Scientist: The target is a PRELI/MSF1 domain-containing protein from the chytrid fungus Batrachochytrium dendrobatidis, and the binder is a 63-residue miniprotein.

Target sequence: MGLFEESWTYSYPWGILTSANFQKYPNEHASHVLSVDVLERSVNPQSGIITSTRLLRCKQAMPSIIRRIGFDTPEETFFLETSTLDPSTQQYTAKTVNLSMRSLFTAEETCIFKPDPSNPLQHTRFSQRAEITTVGALSWFSRIIEDAAVSRFKANAVKGRQGLESVIKAVVDEAQNVEAHVADGLRSLPSLG

Starting binder: GKIIYDLEFYYKGEVNPRSVEADEDDEDSQEEAIELIEELYAFLRSLLPPDVELSLKVTVRKE

Predicted starting complex, target first:
Amino acid sequence: MGLFEESWTYSYPWGILTSANFQKYPNEHASHVLSVDVLERSVNPQSGIITSTRLLRCKQAMPSIIRRIGFDTPEETFFLETSTLDPSTQQYTAKTVNLSMRSLFTAEETCIFKPDPSNPLQHTRFSQRAEITTVGALSWFSRIIEDAAVSRFKANAVKGRQGLESVIKAVVDEAQNVEAHVADGLRSLPSLG
Amino acid sequence: GKIIYDLEFYYKGEVNPRSVEADEDDEDSQEEAIELIEELYAFLRSLLPPDVELSLKVTVRKE
């Protein structure tokens, strides 16, 4: 089993981070994601907890050796994301698993966003854990393949943080522009003086 | 008889042994075995950075 774990602190409030994360795709840092479809979304009326299930369709190029050992090599792969957003605890959890090529490997990722304990109003703590397990014919080289997958996960995690920060900046810049417009309008009202 | 290709993959100081079989009387099966070994090495090599060592030793024997 290959394991990747990392934590990161974003200098933005939790609500902004979770909102930006829903808008994460498409973006320039995740061009391999072809589509994201919401399969299910529900809100518990008592707790306010939002549960979502999304299907990610990704572009995939598989080496010819995989076909030669008798496995299907699809041009597109699917991942299933299940998430909960709990407004009372301010915890957003997303779990993603591969649906494609499960006879060769399983990849499970857990992402958690919550207010950073040292600065909960301004900062968000992000935790990421990914587990990669080779099965069947690939298990004979599991250490090589899982090490490579962990290295790719680490590199992609850096790119993913950069992409999310770009989305956050755009959202924050848009909100500041709206605030400036509203403030100008209020100052111009004669009855307020 | 059989021709056995004993493969030793050397990665991070460890050896990962494997064997591939071919038919001594079937040259096509021997060529297919060699091609499989070459493709397997190329695949594993492509997953690793250039500064990470991956070595393969092949020993041929008959049974």
């Amino acid at each position: 089993m290959g394991l990747f774990e990392e934590s990161w602190t974003y200098s933005y409030p939790w609500g902004i981070l979770t909102s930006a994360n829903f808008q994460k795709y498409p973006n320039e840092h995740a061009s391999h994601v072809l589509s994201v479809d919401v399969l299910e979304r529900s809100v518990n009326p008592q707790s306010g907890i939002i549960t979502s299930t999304r299907l990610l369709r990704c572009k995939q190029a598989m080496p010819s050796i995989i076909r030669r050992i008798g496995f299907d090599t699809p041009e597109e792969t699917f991942f299933l994301e299940t998430s909960t957003l709990d407004p009372s605890t301010q915890q957003y959890t997303a779990k993603t698993v591969n649906l494609s090529m499960r006879s060769l490997f399983t990849a499970e990722e857990t992402c958690i966003f919550k207010p950073d304990p040292s600065n909960p109003l301004q900062h968000t703590r992000f935790s990421q854990r990914a587990e990669i397990t080779t099965v069947g014919a690939l298990s004979w080289f599991s250490r090589i393949i899982e090490d490579a997958a962990v290295s790719r996960f680490k590199a992609n995690a850096v790119k993913g943080r950069q992409g999310l920060e770009s989305v956050i900046k755009a959202v924050v810049d848009e909100a500041q522009n709206v605030e400036a417009h509203v403030a100008d309008g209020l100052r111009s009202l004669p009855s307020l003086g | 008889g059989k021709i056995i290709y004993d493969l030793e993959f050397y990665y991070k100081g460890e050896v990962n042994p494997r064997s591939v079989e071919a038919d001594e009387d079937d040259e096509d099966s021997q060529e297919e075995a060699i091609e499989l070994i070459e493709e397997l090495y190329a695949f594993l090599r492509s997953l690793l950075p250039p500064d990470v060592e991956l070595s393969l030793k092949v020993t041929v024997r008959k049974e």

What is the site like?

Colleague: It is a largely hydrophobic patch of helices and loops. One side has target P63, I65, I66 and I69, with R68 alongside. The other has L138, W140, F141, I144, I145 and A148, bordered by R143 and D147. All structures and binding effects here are computed estimates that experiments would have to confirm.

Scientist: Suppose the first round introduces L47V in the binder's helix. What happens to binding?

Colleague: Predicted binding decreases. L47 rests against target I145 and A148, while the variant has no reliable placement. Valine is shorter and less suited to helices, and either could matter. The starting design remains the incumbent, our best so far.

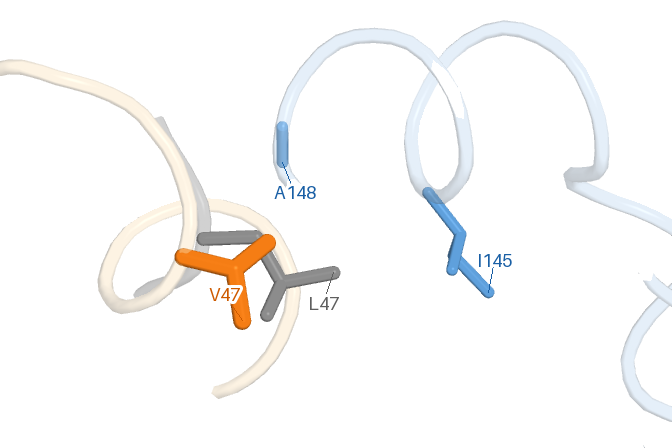
L47V beside target I145 and A148, with the old side chain gray, the new one orange and target residues blue. Dashes in these pictures mark polar contacts in a single prediction; the description keeps to bonds found in a majority of the models.

Scientist: Which binds more tightly, F43L or the incumbent?

Colleague: The incumbent, by prediction. F43, on the same helix, lies against target P63, I65 and I66. With leucine, the complex is uncertain. The patch may need a broader surface than leucine offers.

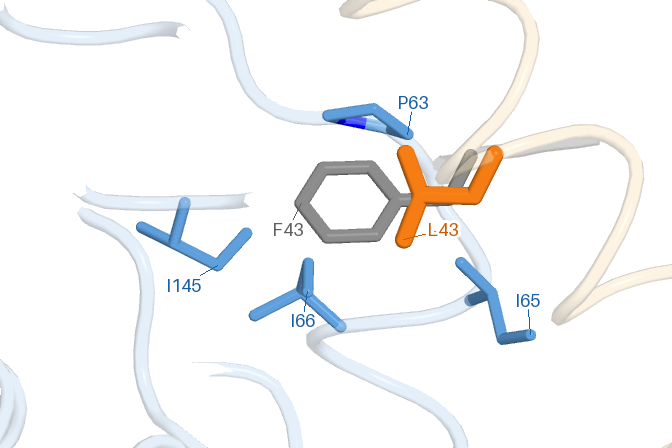
F43L with target P63, I65, I66 and I145.

Scientist: Where does E14D+F43W stand?

Colleague: Ahead in predicted binding, so it becomes the incumbent. W43 keeps the phenylalanine's partners and also reaches target L138 and I145, spanning both sides of the site. In the binder's loop, D14 retains the salt bridge to target R143 but no longer packs against it. The larger ring is a plausible cause, though this round cannot separate the mutations.

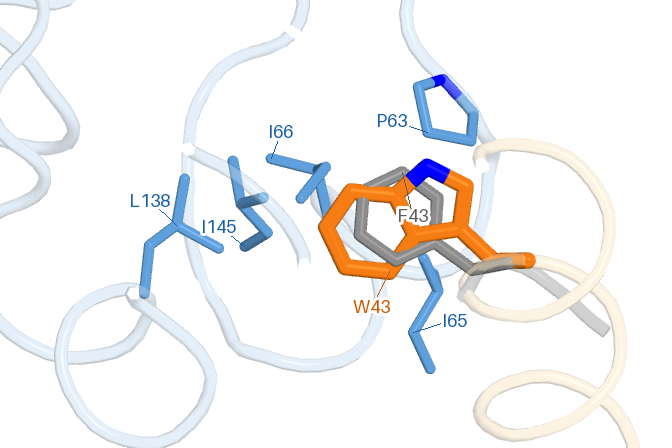
F43W with target P63, I65, I66, L138 and I145.

Scientist: Would E39I be preferred?

Colleague: No, neither is predicted to bind better, so E39 stays. This helix position touches target I65 and R68 either way. Isoleucine gives up the salt bridge to R68, but binder E35 forms one, which may compensate. Binder L36 and L40 shift from target I65 to I69, and binder E32 loses its backbone hydrogen bond to R68.

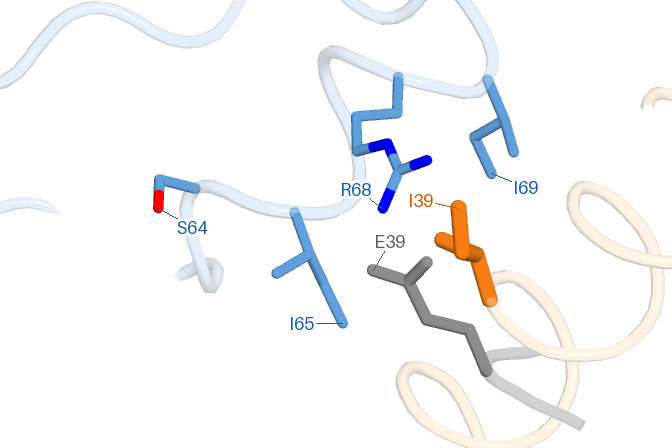
E39I with target S64, I65, R68 and I69.

Scientist: If we swap in L36I+W43F, does the binder hold on differently?

Colleague: Yes, its predicted hold weakens. Returning to phenylalanine surrenders target L138 and I145. In the helix, I36 keeps target I65 but loses R68. Binder E35 pairs with R68, while E32 loses its bond there and L40 leaves I65. Thinner packing could explain the decline, with either mutation responsible.

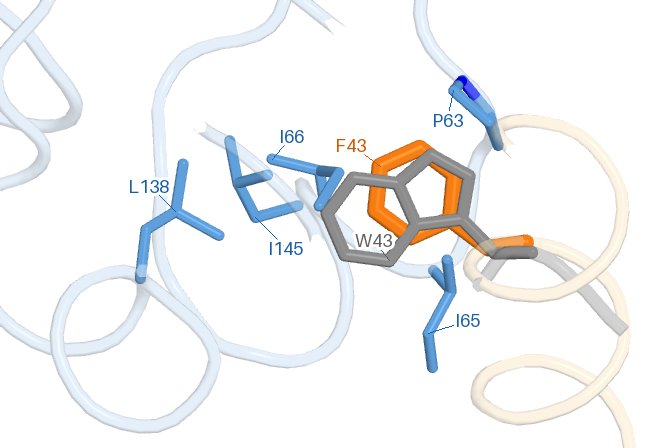
W43F with target P63, I65, I66, L138 and I145.

Scientist: What happens with N16Y+E39L?

Colleague: Binding is expected to decrease. Loop residue N16 only grazes target W140, whereas tyrosine lies against R143. L39 adds target I69 but cannot form the salt bridge to R68, which again pairs with binder E35 and loses E32. Binder W43 and L36 also meet I69, with L36 leaving I65 and R68. New contacts evidently need not help, and neither mutation can be singled out.

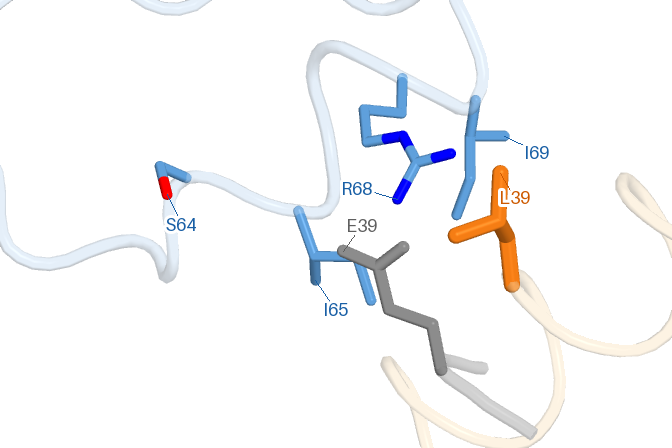
E39L with target S64, I65, R68 and I69.

Scientist: Compare L44F with the incumbent. Which is tighter?

Colleague: The incumbent is predicted to be. L44 sits on the helix against target F141 and I144, and phenylalanine keeps both while adding I145. The contacts don't explain the decline, although the ring may fit this space less comfortably.

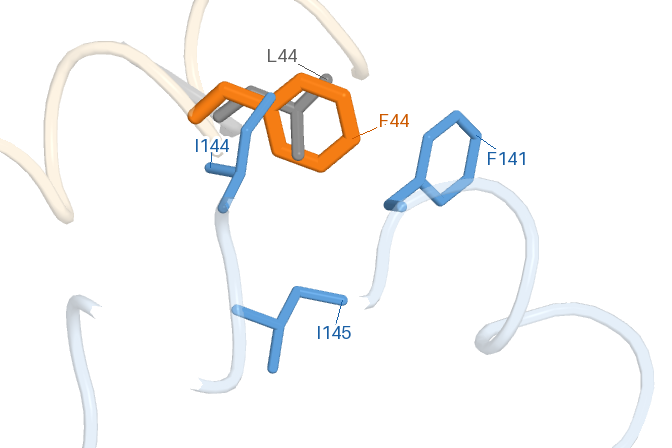
L44F with target F141, I144 and I145.

Scientist: Where does Y11R stand?

Colleague: Far behind in predicted binding. Loop residue Y11 packs against target R143, I144 and D147, and hydrogen bonds to D147. The arginine variant finds no convincing position. Arginine could in principle pair with D147, but it lacks the aromatic ring and would bring positive charge near R143.

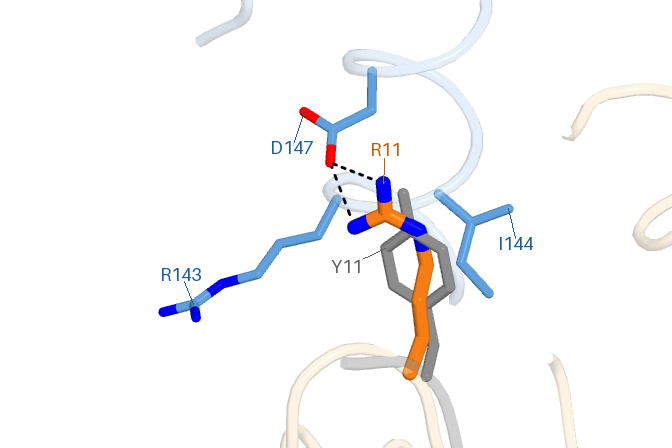
Y11R with target R143, I144 and D147.

Scientist: Would L54A be the better choice?

Colleague: No, the incumbent is predicted to bind better. Loop residue L54 just brushes target I144, and alanine makes no lasting contact. Binder F9 gains packing on I144, and D14 on R143. These changes hardly account for the result, so perhaps leucine supports the binder's own fold.

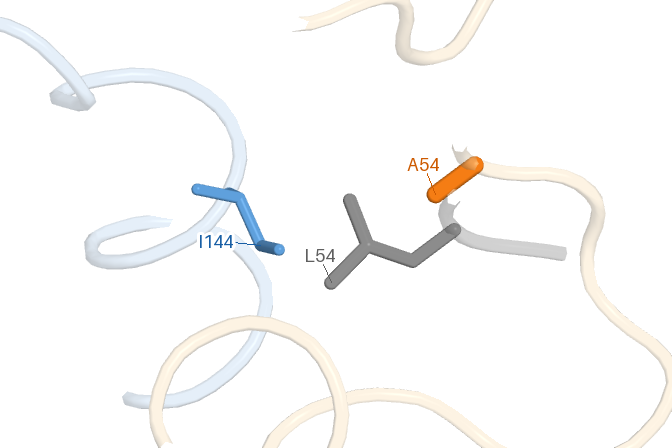
L54A with target I144.

Scientist: Does R18Q change the binder's hold?

Colleague: Not really. The prediction is about the same, and the incumbent stays. Loop residue R18 lies against target W140 and F141, while glutamine touches only W140. Neither the positive charge nor that F141 contact seems essential.

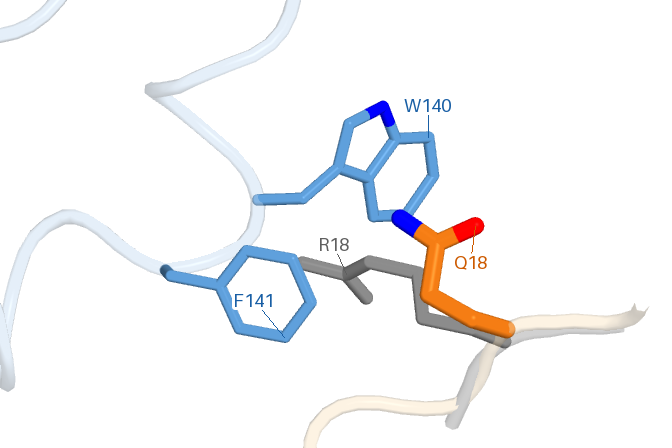
R18Q with target W140 and F141.

Scientist: Suppose we introduce W43R. What does binding do?

Colleague: It drops sharply in the prediction. Tryptophan covers target P63, I65, I66, L138 and I145, whereas the variant has no dependable binding arrangement. Burying a charge among those nonpolar residues would probably be costly.

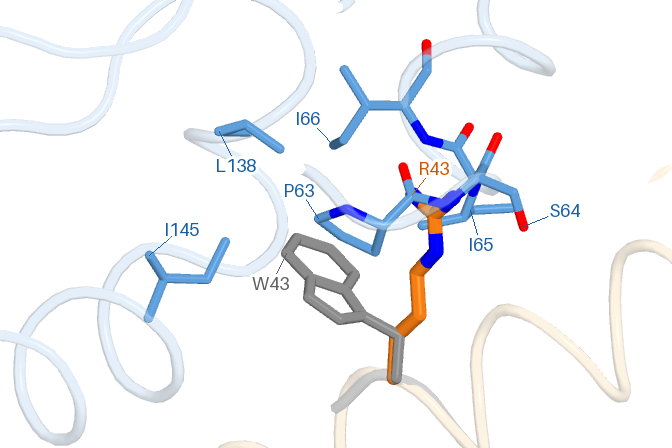
W43R, overlaid on the earlier design's pose, with target P63, S64, I65, I66, L138 and I145.

Scientist: Which binds more tightly, K12P+W43F or the incumbent?

Colleague: The incumbent, by a wide predicted margin. Loop residue K12 packs against target R143 and forms a salt bridge with D147. Proline removes that charge and constrains the backbone beside Y11, while phenylalanine shrinks the ring at 43. The variant cannot be placed with confidence, and both changes may contribute.

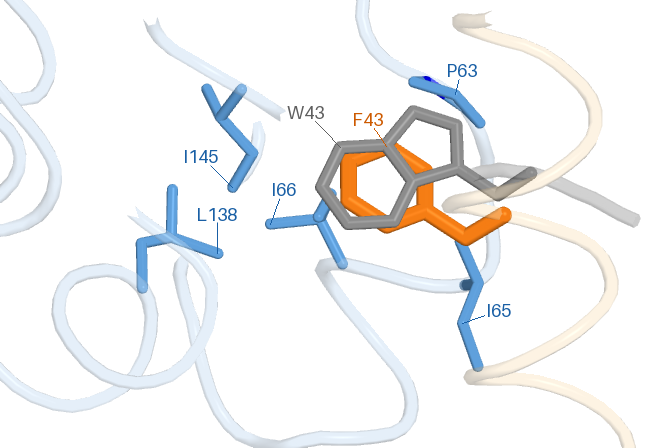
W43F with target P63, I65, I66, L138 and I145.

Scientist: And where does E39V+L40E fall?

Colleague: Far behind, as modelled, with no trustworthy complex. Valine removes E39's salt bridge to target R68, and glutamate puts a charge where L40 meets target I65 and F141. Since isoleucine is tolerated at 39, I suspect L40E, but it isn't tested alone.

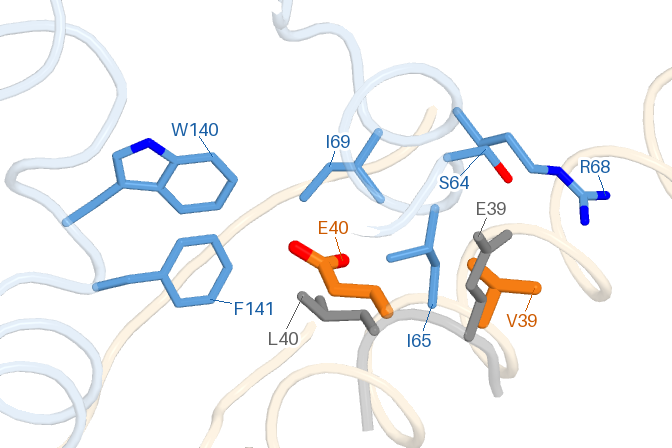
E39V+L40E with target S64, I65, R68, I69, W140 and F141.

Scientist: Would W43Q be preferred?

Colleague: No, the incumbent is expected to bind far better. Tryptophan's reach from target P63 across to I145 gives way to an uncertain pose. Glutamine is neutral, so charge alone is unlikely to explain the pattern at 43. A large nonpolar surface appears to matter.

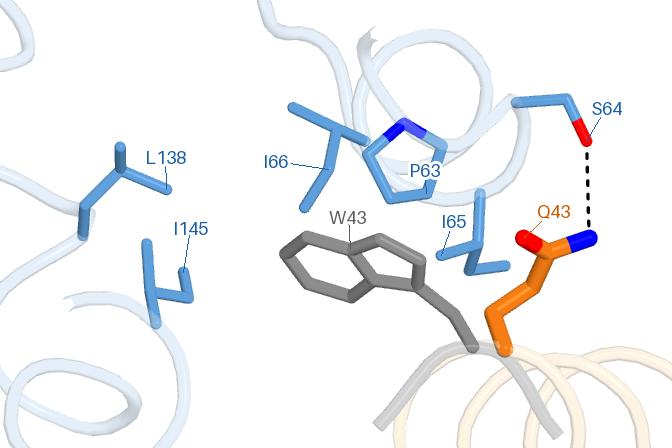
W43Q with target P63, S64, I65, I66, L138 and I145.

Scientist: With R18F+L36I, does the binder hold on differently?

Colleague: Yes, less well by prediction. F18 keeps target W140 and F141 and adds I69. Binder K12 gains a backbone hydrogen bond to target R143, and D14 packs there too. I36 again loses target R68, which trades binder E32 for E35. Both variants containing L36I fall behind, casting suspicion on it without isolating it.

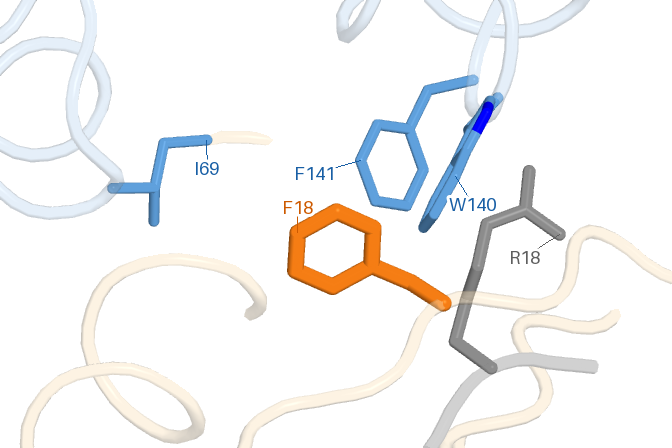
R18F with target I69, W140 and F141.

Scientist: What happens if we introduce R18D+L48M?

Colleague: Predicted binding falls steeply, and no clear pose emerges. R18 lies on target W140 and F141, and loop residue L48 on I144. Aspartate may suit those aromatic rings poorly, or flexible methionine may pack less snugly. The pair leaves that unresolved.

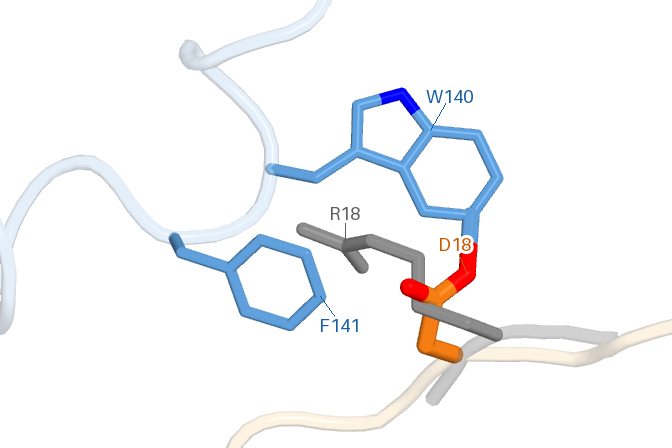
R18D with target W140 and F141.

Scientist: Compare R18P with the incumbent. Which is tighter?

Colleague: R18P, by a large predicted margin, and it becomes the incumbent. Proline keeps target W140 and gives up F141, but its neighbors engage: binder P17 packs on W140, V15 on F141, and Y11 gains a backbone hydrogen bond to target R143. D14 loses its salt bridge to R143. Glutamine also drops F141 without this benefit, so proline probably acts by shaping and stiffening the loop.

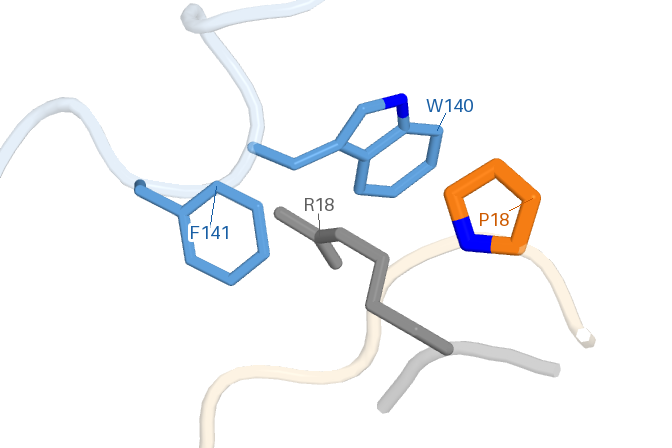
R18P with target W140 and F141.

Scientist: Which design comes out best overall?

Colleague: The one carrying E14D+R18P+F43W. It has a confidently modelled interface and is predicted to bind far better than the start.

Final binder: GKIIYDLEFYYKGDVNPPSVEADEDDEDSQEEAIELIEELYAWLRSLLPPDVELSLKVTVRKE

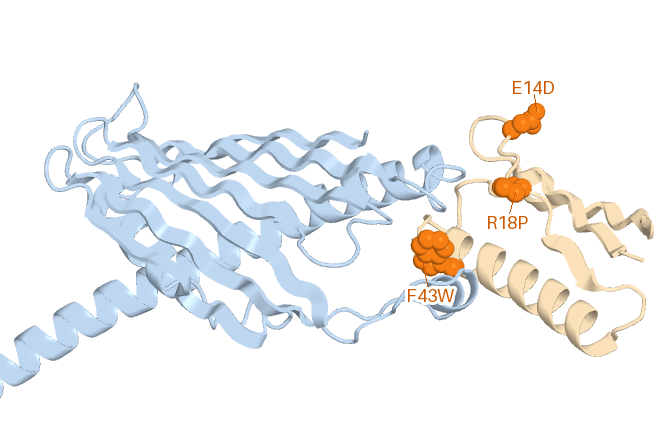
The final complex, with the target pale blue, the binder pale orange and side chains that differ from the start as orange spheres.

Scientist: So what does this target want from a binder?

Colleague: The predictions favor a hydrophobic helix face with tryptophan at binder position 43, bridging target P63 and I65 to L138 and I145. Around it they favor leucine at 44 and 47, and less conclusively at 36, 40 and 48. Leucine is also preferred at 54, despite its marginal contact.

In the binder's loop, they favor proline at 18 against target W140, and tyrosine at 11 against R143, I144 and D147. At the edges, binder K12 pairs with D147, and E35 and E39 with target R68, though 39 also accepts isoleucine.

They argue against small, polar or charged side chains at 43, arginine at 11, phenylalanine at 44, valine at 47 and probably a charge at 40. Extra contacts alone do not reliably improve predicted binding; the fit of each side chain and the shape of the loop seem to count for more.